Mutating a minibinder against carbon monoxide dehydrogenase subunit G

The target sequence, from Nakamurella carbon monoxide dehydrogenase subunit G: MTVRVAAALDVAAPVEDVFAAMIDLPSQDRWILATSLFALEGDAEVPAVGSRIAALTGVGGIGVLDTMTVTVFEPPHRWETSHTGHTIKGIGIFTVDPMPNGSRVTWAEELDLPLGAIGRIGFKVVAPIVRWGLKTSLRRLATGVLDGSLPVGRQR

The starting minibinder, 93 residues long: MKKKKYIVILVPKPKSLSKEEAAKLYEKFQKLELPYRKGVKELASKVDEIEDKYGAYISVFFVKDERLAKILKFFAKLFGGKDVEVKVLKLKD

Modelled complex:
Amino acid sequence: MTVRVAAALDVAAPVEDVFAAMIDLPSQDRWILATSLFALEGDAEVPAVGSRIAALTGVGGIGVLDTMTVTVFEPPHRWETSHTGHTIKGIGIFTVDPMPNGSRVTWAEELDLPLGAIGRIGFKVVAPIVRWGLKTSLRRLATGVLDGSLPVGRQR
Amino acid sequence: MKKKKYIVILVPKPKSLSKEEAAKLYEKFQKLELPYRKGVKELASKVDEIEDKYGAYISVFFVKDERLAKILKFFAKLFGGKDVEVKVLKLKD
């Protein structure tokens, strides 16, 4: 069974800057709440289709290991990851679209819940918290792009 | 993060690991240091390799102490029931 949680935010920055900051794996723990990301194959700093990424997400003394594969990579507008074979199965979808005064960034997770009806009920309870976390992470991304604390790749 | 001394592993029953394969997995995890970036990357790669080899769906949790591991195991069995095996391993040093 697949469920969806998403957040979006308008950012007063070009799509290229927002996307560049988003895909810089070494800096992602500065904006994604409670998460550290690692490239699994080589030291490539820029993802491509087929790249494997590990995530360790944790609060309260508990960390969850998740492994994902980049399945879509269409800079500067879109990339997707598949959460394969670990705690959470599903698809992470990230988009950055042009807007008159900047960009709209969207982060959606389409998750496969292996626990059936119990998992569906549990997700309804935690979904607002997850959505808040996604939105807060996007706010931190936006702040870092605008104040220059995240790498945007051009004018270093 | 630092001071996580336990690993909780959830292994789905369909196409489950053999006893020998599960023992090898748990031994490798028991020997890994936590939570250095390099240690987590190595663990993630090993789990990814095993999942590919066995067609398995393995969930890995790092917890700081045994109490949290037992709580996590309790909730994992509550939500997963008979469809999941849960193992708790203590990390060395």

In the starting model, the binder's second strand and the following loop paired with the target through backbone hydrogen bonds to Gly61, Gly63 and Leu65. The binder's second helix covered target Phe38 and Leu65 and formed salt bridges with target Arg52, while a binder loop reached target Gly85 and His86. All structures and binding effects here were computed, and none was checked by experiment.

Each design was made from the incumbent, meaning the best design up to that point. Mutations always refer to the binder.

1. Lys41 to Ser with Leu43 to Glu lowered predicted affinity. Both sat in the second helix, where Lys41 had grazed target Ala39 and Leu40, and Leu43 had grazed target Leu65. The mutant could not be placed reliably on the target. A carboxylate near a hydrophobic patch may have been unwelcome, but such light contacts explained little. The starting design remained the incumbent.

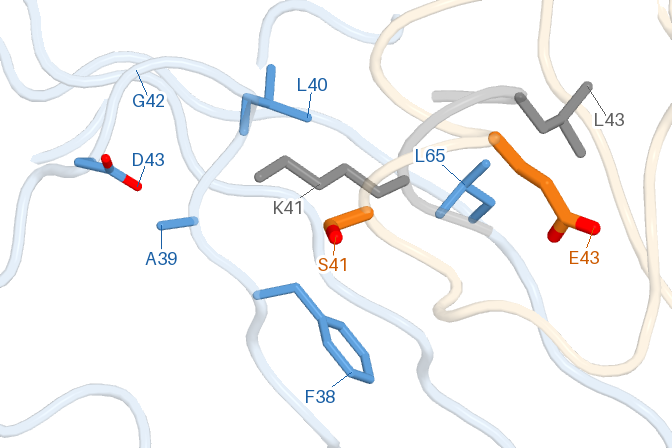
Lys41 to Ser and Leu43 to Glu, with old side chains in gray, new ones in orange, and target residues including Ala39, Leu40 and Leu65 in blue. Throughout, dashed lines are the polar contacts of just the one model drawn; the discussion ignores those that don't recur across predictions.

2. Ser45 to Thr with Tyr57 to Lys was superior by the score and became the incumbent. In its loop, Tyr57 had rested against target Gly85 and His86. Lysine stayed against His86 and added a hydrogen bond to its backbone, a plausible source of the gain. Helix position 45 only brushed target Leu40 with either side chain, though its contribution was not isolated.

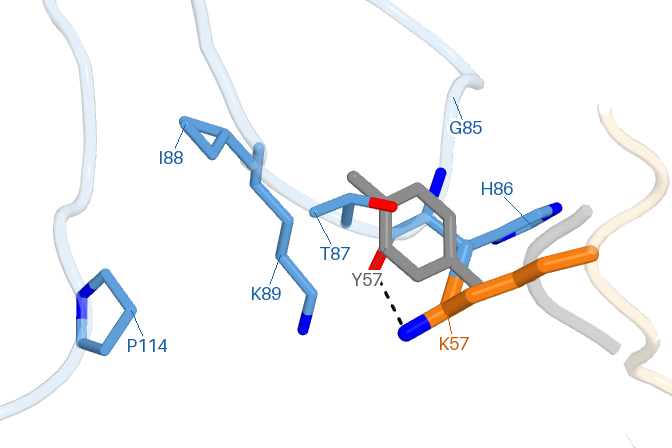
Tyr57 to Lys beside target Gly85, His86 and Thr87.

3. With Phe62 to Trp and Leu68 to Ala, computed binding went down, and neither was kept. Phe62, on the second strand, had packed against target Leu56, and Leu68, in the third helix, against target Gly61. No dependable bound arrangement emerged. The indole may have been too bulky, or alanine too small to support the edge of the interface.

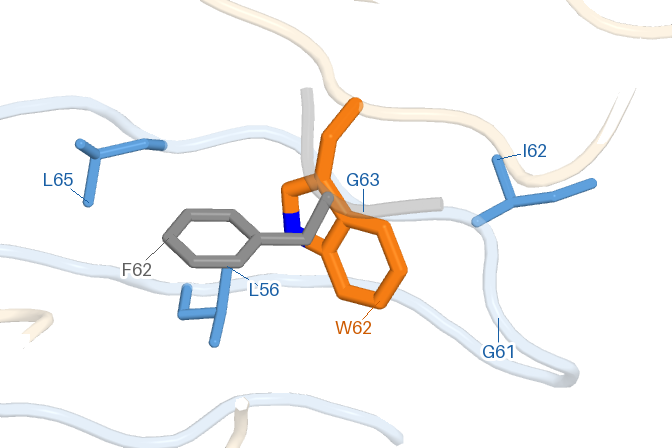
Phe62 to Trp near target Leu56, Gly63 and Leu65.

4. Lys57 to Leu with Lys64 to Ser was inferior by the score and was dropped. Leucine still touched target His86 but could not make the side-chain hydrogen bond to its backbone. Ser64, in the loop after the second strand, preserved both the packing and the backbone bond with target Gly61. That pointed toward position 57, although binder Lys41 also lost contact with target Leu40.

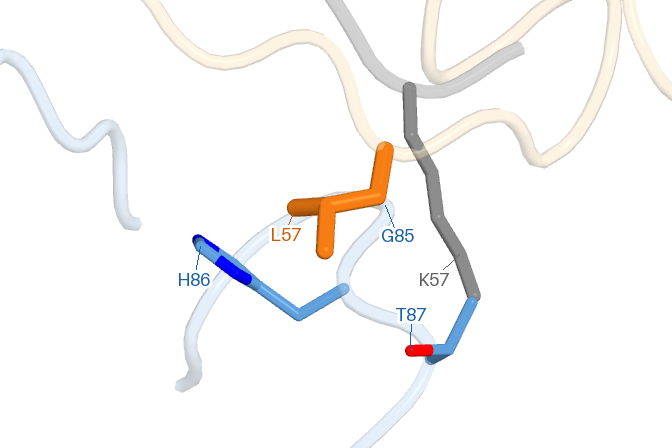
Lys57 to Leu beside target Gly85, His86 and Thr87.

5. Predicted affinity fell when Lys57 to Tyr, a reversion, was combined with Phe62 to Lys, so the incumbent stood. The pair removed the amine that had bonded to target His86 and replaced the ring on target Leu56 with a charged chain. Either could have hurt, and the modelled complex was too uncertain to show new contacts.

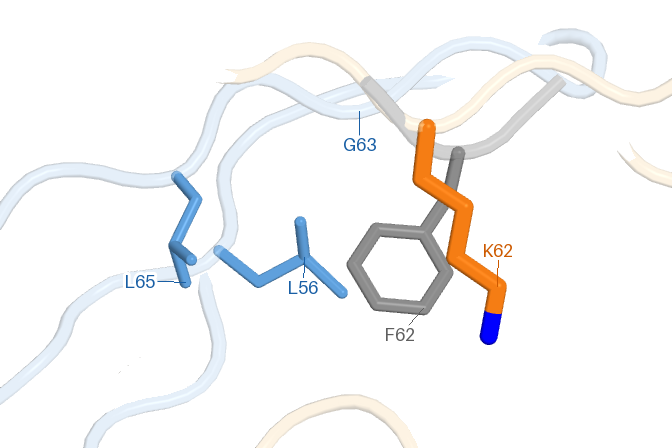
Phe62 to Lys near target Leu56, Gly63 and Leu65.

6. Lys4 to Tyr with Lys41 to Arg raised predicted affinity, and both were carried forward. Loop residue Lys4 had bonded to the backbone of target Gly60 and touched Ile62; tyrosine gave up that bond and lay across target Leu56, Gly61, Ile62 and Gly63. Glycines leave backbone exposed, which can suit a flat ring. Lys41 had packed against target Ala39 and Leu40, whereas arginine touched Ala39, bonded to its backbone and formed a salt bridge with target Glu45. Either mutation could have supplied the gain.

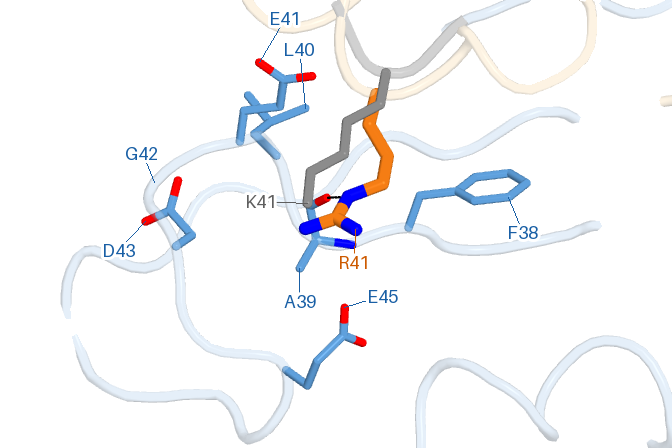
Lys41 to Arg with target Ala39, Leu40 and Glu45.

7. Lys57 to Glu with Phe62 to Leu left computed binding about level, and the incumbent stayed. Position 57 moved from target His86 and Thr87 to Gly85 and a salt bridge with target Lys89. Leu62 lost contact with target Leu65 but retained Leu56 and the backbone bond to Gly63. An aliphatic side chain thus seemed acceptable there, unless the new salt bridge masked a cost.

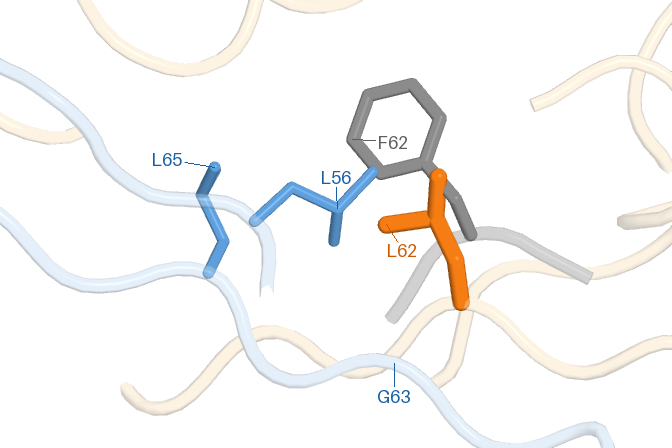
Phe62 to Leu near target Leu56, Gly63 and Leu65.

8. Val60 to Asp with Phe62 to Gln sent predicted affinity sharply down and was discarded. These strand residues had covered target Leu65 and Leu56 while their backbones paired with target Leu65 and Gly63. The mutant had no trustworthy docked position. Burying polar groups, especially a carboxylate, against leucines probably cost hydration and offered little in return.

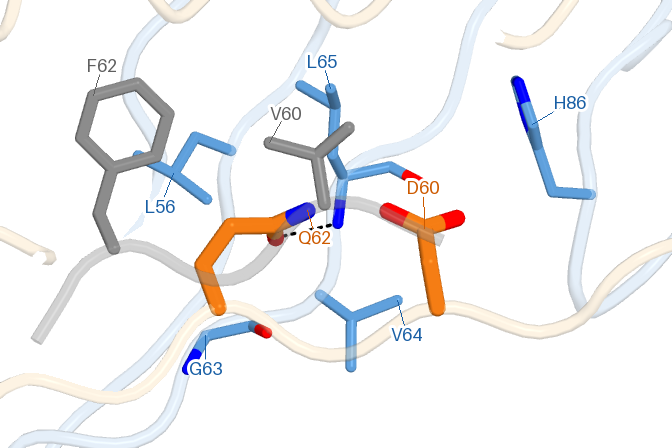
Val60 to Asp and Phe62 to Gln with target Leu56, Gly63, Val64 and Leu65.

9. Asp48 to Ala with Phe62 to Lys was far inferior by the score and was not kept. Asp48, in the second helix, had packed against target Leu40 and formed a salt bridge with Arg52; alanine scarcely reached either. Lys62 held the backbone bond to target Gly63 and touched Leu56, but lost Leu65. A missing ion pair and a charge on a hydrophobic patch were both likely costs.

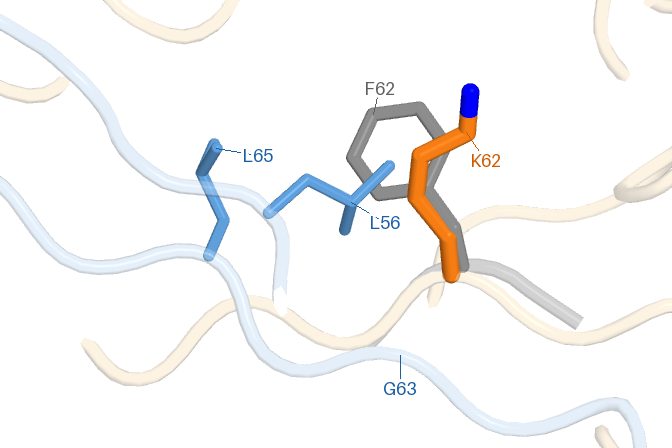
Phe62 to Lys alongside target Leu56, Gly63 and Leu65.

10. After Lys57 to Arg and Phe62 to Tyr, predicted affinity was essentially unchanged, and the incumbent held. Arginine left target His86 and Thr87 for a spot beside the like-charged Lys89. Tyrosine kept target Leu56 and the Gly63 backbone bond, though not Leu65. New hydrogen bonds from binder Glu51 to target His86 and binder Ser59 to target Thr87 may have offset any repulsion.

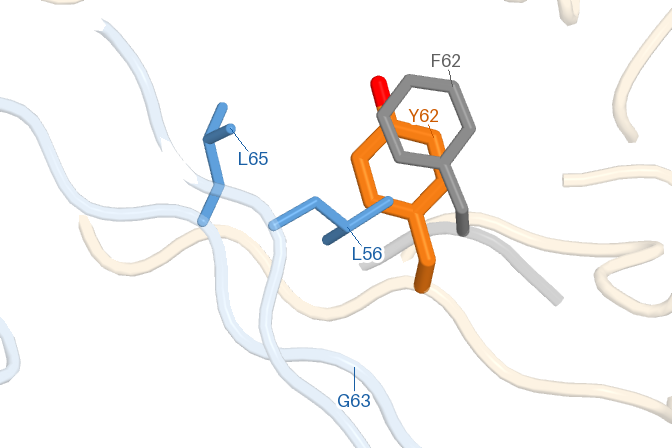
Phe62 to Tyr near target Leu56, Gly63 and Leu65.

11. With Glu51 to Gln and Val63 to Ala, computed binding went up, giving a new incumbent. Glu51, in the second helix, had hardly reached target His86, whereas the neutral amide hydrogen-bonded to target Thr67. On the strand, alanine gave up valine's packing against target Ile62 and only skimmed Gly61. Binder Leu72 now met that isoleucine and binder Ala44 met target Phe38, although binder Tyr4 lost target Leu56 and binder Phe62 traded target Leu65 for Gly63. The benefit could have come from the new bond, the repacking or both.

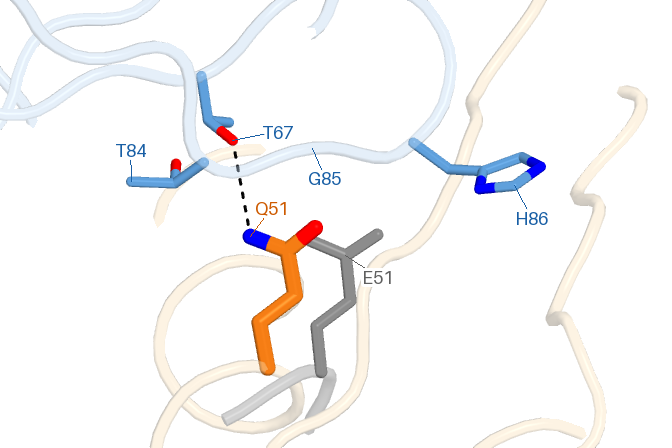
Glu51 to Gln with target Thr67, Thr84, Gly85 and His86.

12. Thr45 to Ser and Gln51 to Glu, both reversions, made predicted affinity fall and were set aside. Serine matched threonine's packing and hydrogen bond to the backbone of target Glu41. Glutamate at 51, however, lost the bond to target Thr67, and binder Ala44 came off target Phe38. This suggested that the glutamine mattered, without isolating it.

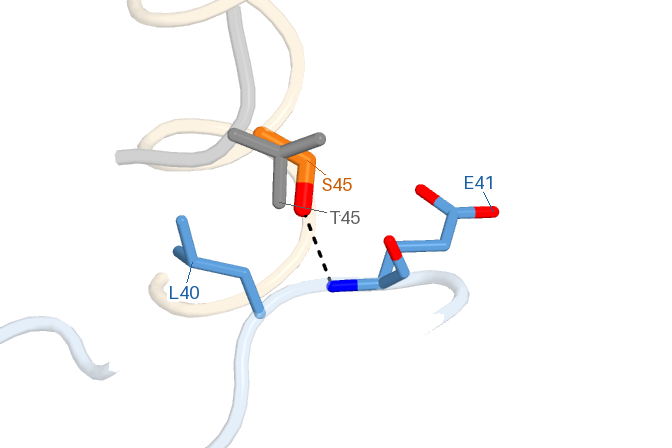
Thr45 to Ser beside target Leu40 and Glu41.

13. Arg41 to Glu with Asp48 to Tyr was inferior by the score, leaving the incumbent in place. Arginine had contacted target Phe38, Leu40 and Glu41 and bonded to the Ala39 backbone; glutamate made only glancing contacts. Tyrosine packed against target Leu40, Arg52 and Thr67 and bonded to the backbones of Ile53 and Met68, but the Arg52 salt bridge disappeared. Binder Ala44 also lost target Phe38 and Leu65. The new contacts apparently did not repay those losses.

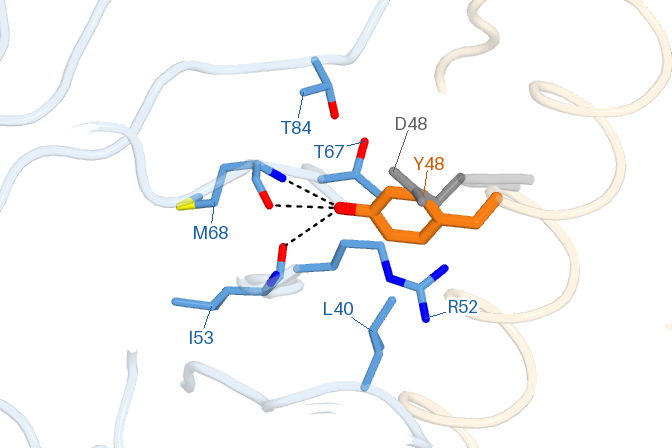
Asp48 to Tyr among target Leu40, Arg52, Ile53, Thr67 and Met68.

14. Gln51 to Arg with Leu68 to Arg roughly tied the incumbent by the score and was not adopted. Arg51 exchanged the hydrogen bond to target Thr67 for packing against His86. Arg68 retained leucine's contacts with target Gly61 and Ile62 and added a bond to the Gly60 backbone. A gain at one position may have balanced a loss at the other.

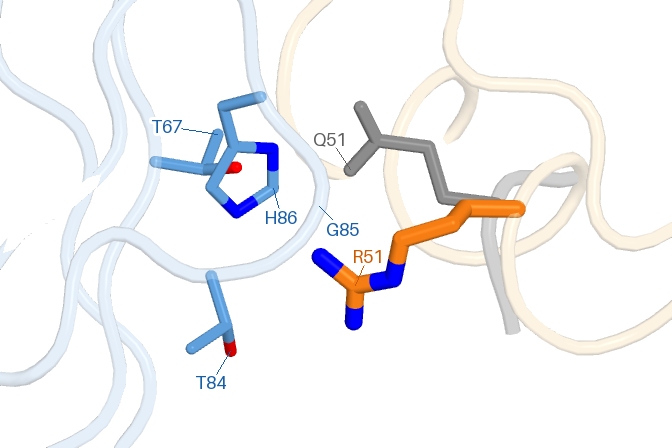
Gln51 to Arg with target Thr67 and His86.

15. Ala44 to Trp with Lys64 to His drove computed binding far down, and both were dropped. His64 kept the same interactions with target Gly61. Tryptophan added target Ala54 to alanine's contacts with Phe38 and Leu65, but its helix neighbours suffered: binder Arg41 lost target Phe38, and binder Thr45 lost its packing against target Glu41. The large ring may have wedged the helix away.

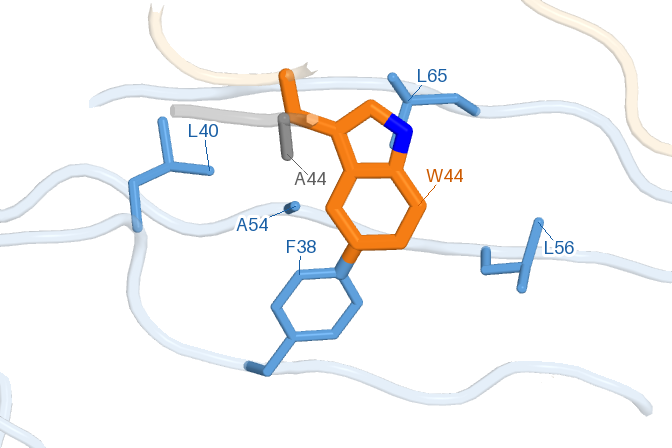
Ala44 to Trp among target Phe38, Ala54 and Leu65.

16. For Ile58 to Asn with Phe62 to Thr, predicted affinity fell steeply, and the incumbent was retained. Loop position 58 lost its backbone hydrogen bond with target His86 and had no consistent contact left. Thr62 kept the backbone pairing with target Gly63 and added another bond to it, but no longer covered Leu56. The extra polar bond seemed a poor substitute for that packing and the loop contact.

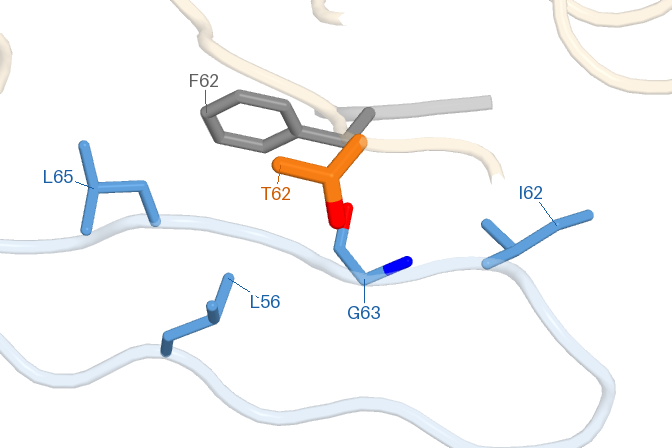
Phe62 to Thr near target Leu56, Ile62, Gly63 and Leu65.

17. Ser16 to Asp with Phe29 to Leu was superior by the score, and both were kept. Neither loop position 16 nor position 29 in the first helix made a persistent target contact, before or after. Binder Leu10 newly packed against target His86, so a subtle shift in the fold was possible, but direct contacts did not explain the result.

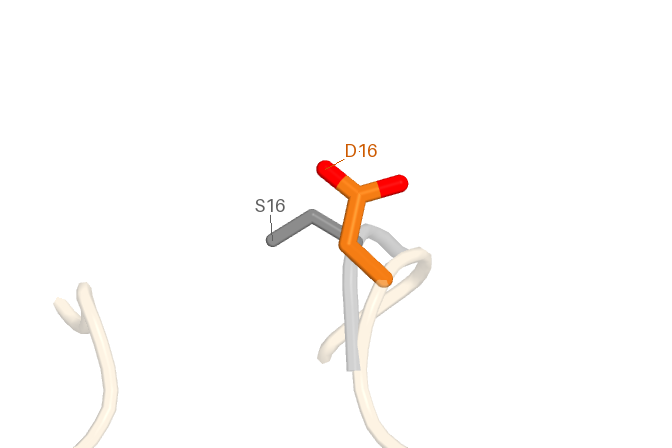
Ser16 to Asp, with no target residue close enough to be drawn.

Design 17 was the best overall, with this sequence: MKKYKYIVILVPKPKDLSKEEAAKLYEKLQKLELPYRKGVRELATKVDEIQDKYGAKISVFFAKDERLAKILKFFAKLFGGKDVEVKVLKLKD

Its predicted affinity was far above that of the start, and its interface was modelled with confidence. It carried Lys4 to Tyr, Ser16 to Asp, Phe29 to Leu, Lys41 to Arg, Ser45 to Thr, Glu51 to Gln, Tyr57 to Lys and Val63 to Ala.

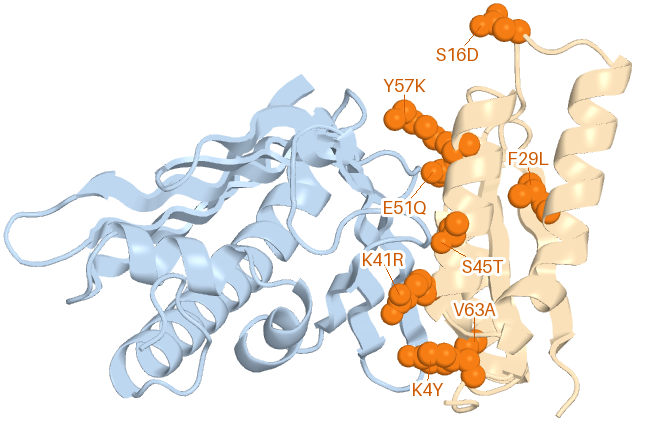
The whole final complex, with the target in pale blue, the binder in pale orange and side chains that differ from the start as orange spheres.

Because mutations came in pairs, preferences at single positions remained inferences. Above all, the predictions favored a binder strand paired with the target backbone from Gly61 to Leu65, with hydrophobic side chains over the target's leucines: valine at binder position 60 and phenylalanine at 62, where leucine and tyrosine also appeared tolerable. Binder Tyr4, Leu68 and Leu72 gathered around target Ile62 beside that pairing.

Along the binder's second helix, they favored arginine at 41 near target Phe38 and Glu41, a small residue at 44, aspartate at 48 opposite target Arg52, and glutamine at 51 bonding to target Thr67. Near target His86, they favored an intact backbone bond from binder position 58 and lysine at 57, with glutamate or arginine apparently workable there.

The things to avoid, by these predictions, were charged or small polar residues at binder positions 60 and 62, glutamine at 62, tryptophan at 44 or 62, leucine or tyrosine at 57, and giving up the salt bridge from binder Asp48 to target Arg52, even for a side chain that touched more of the target.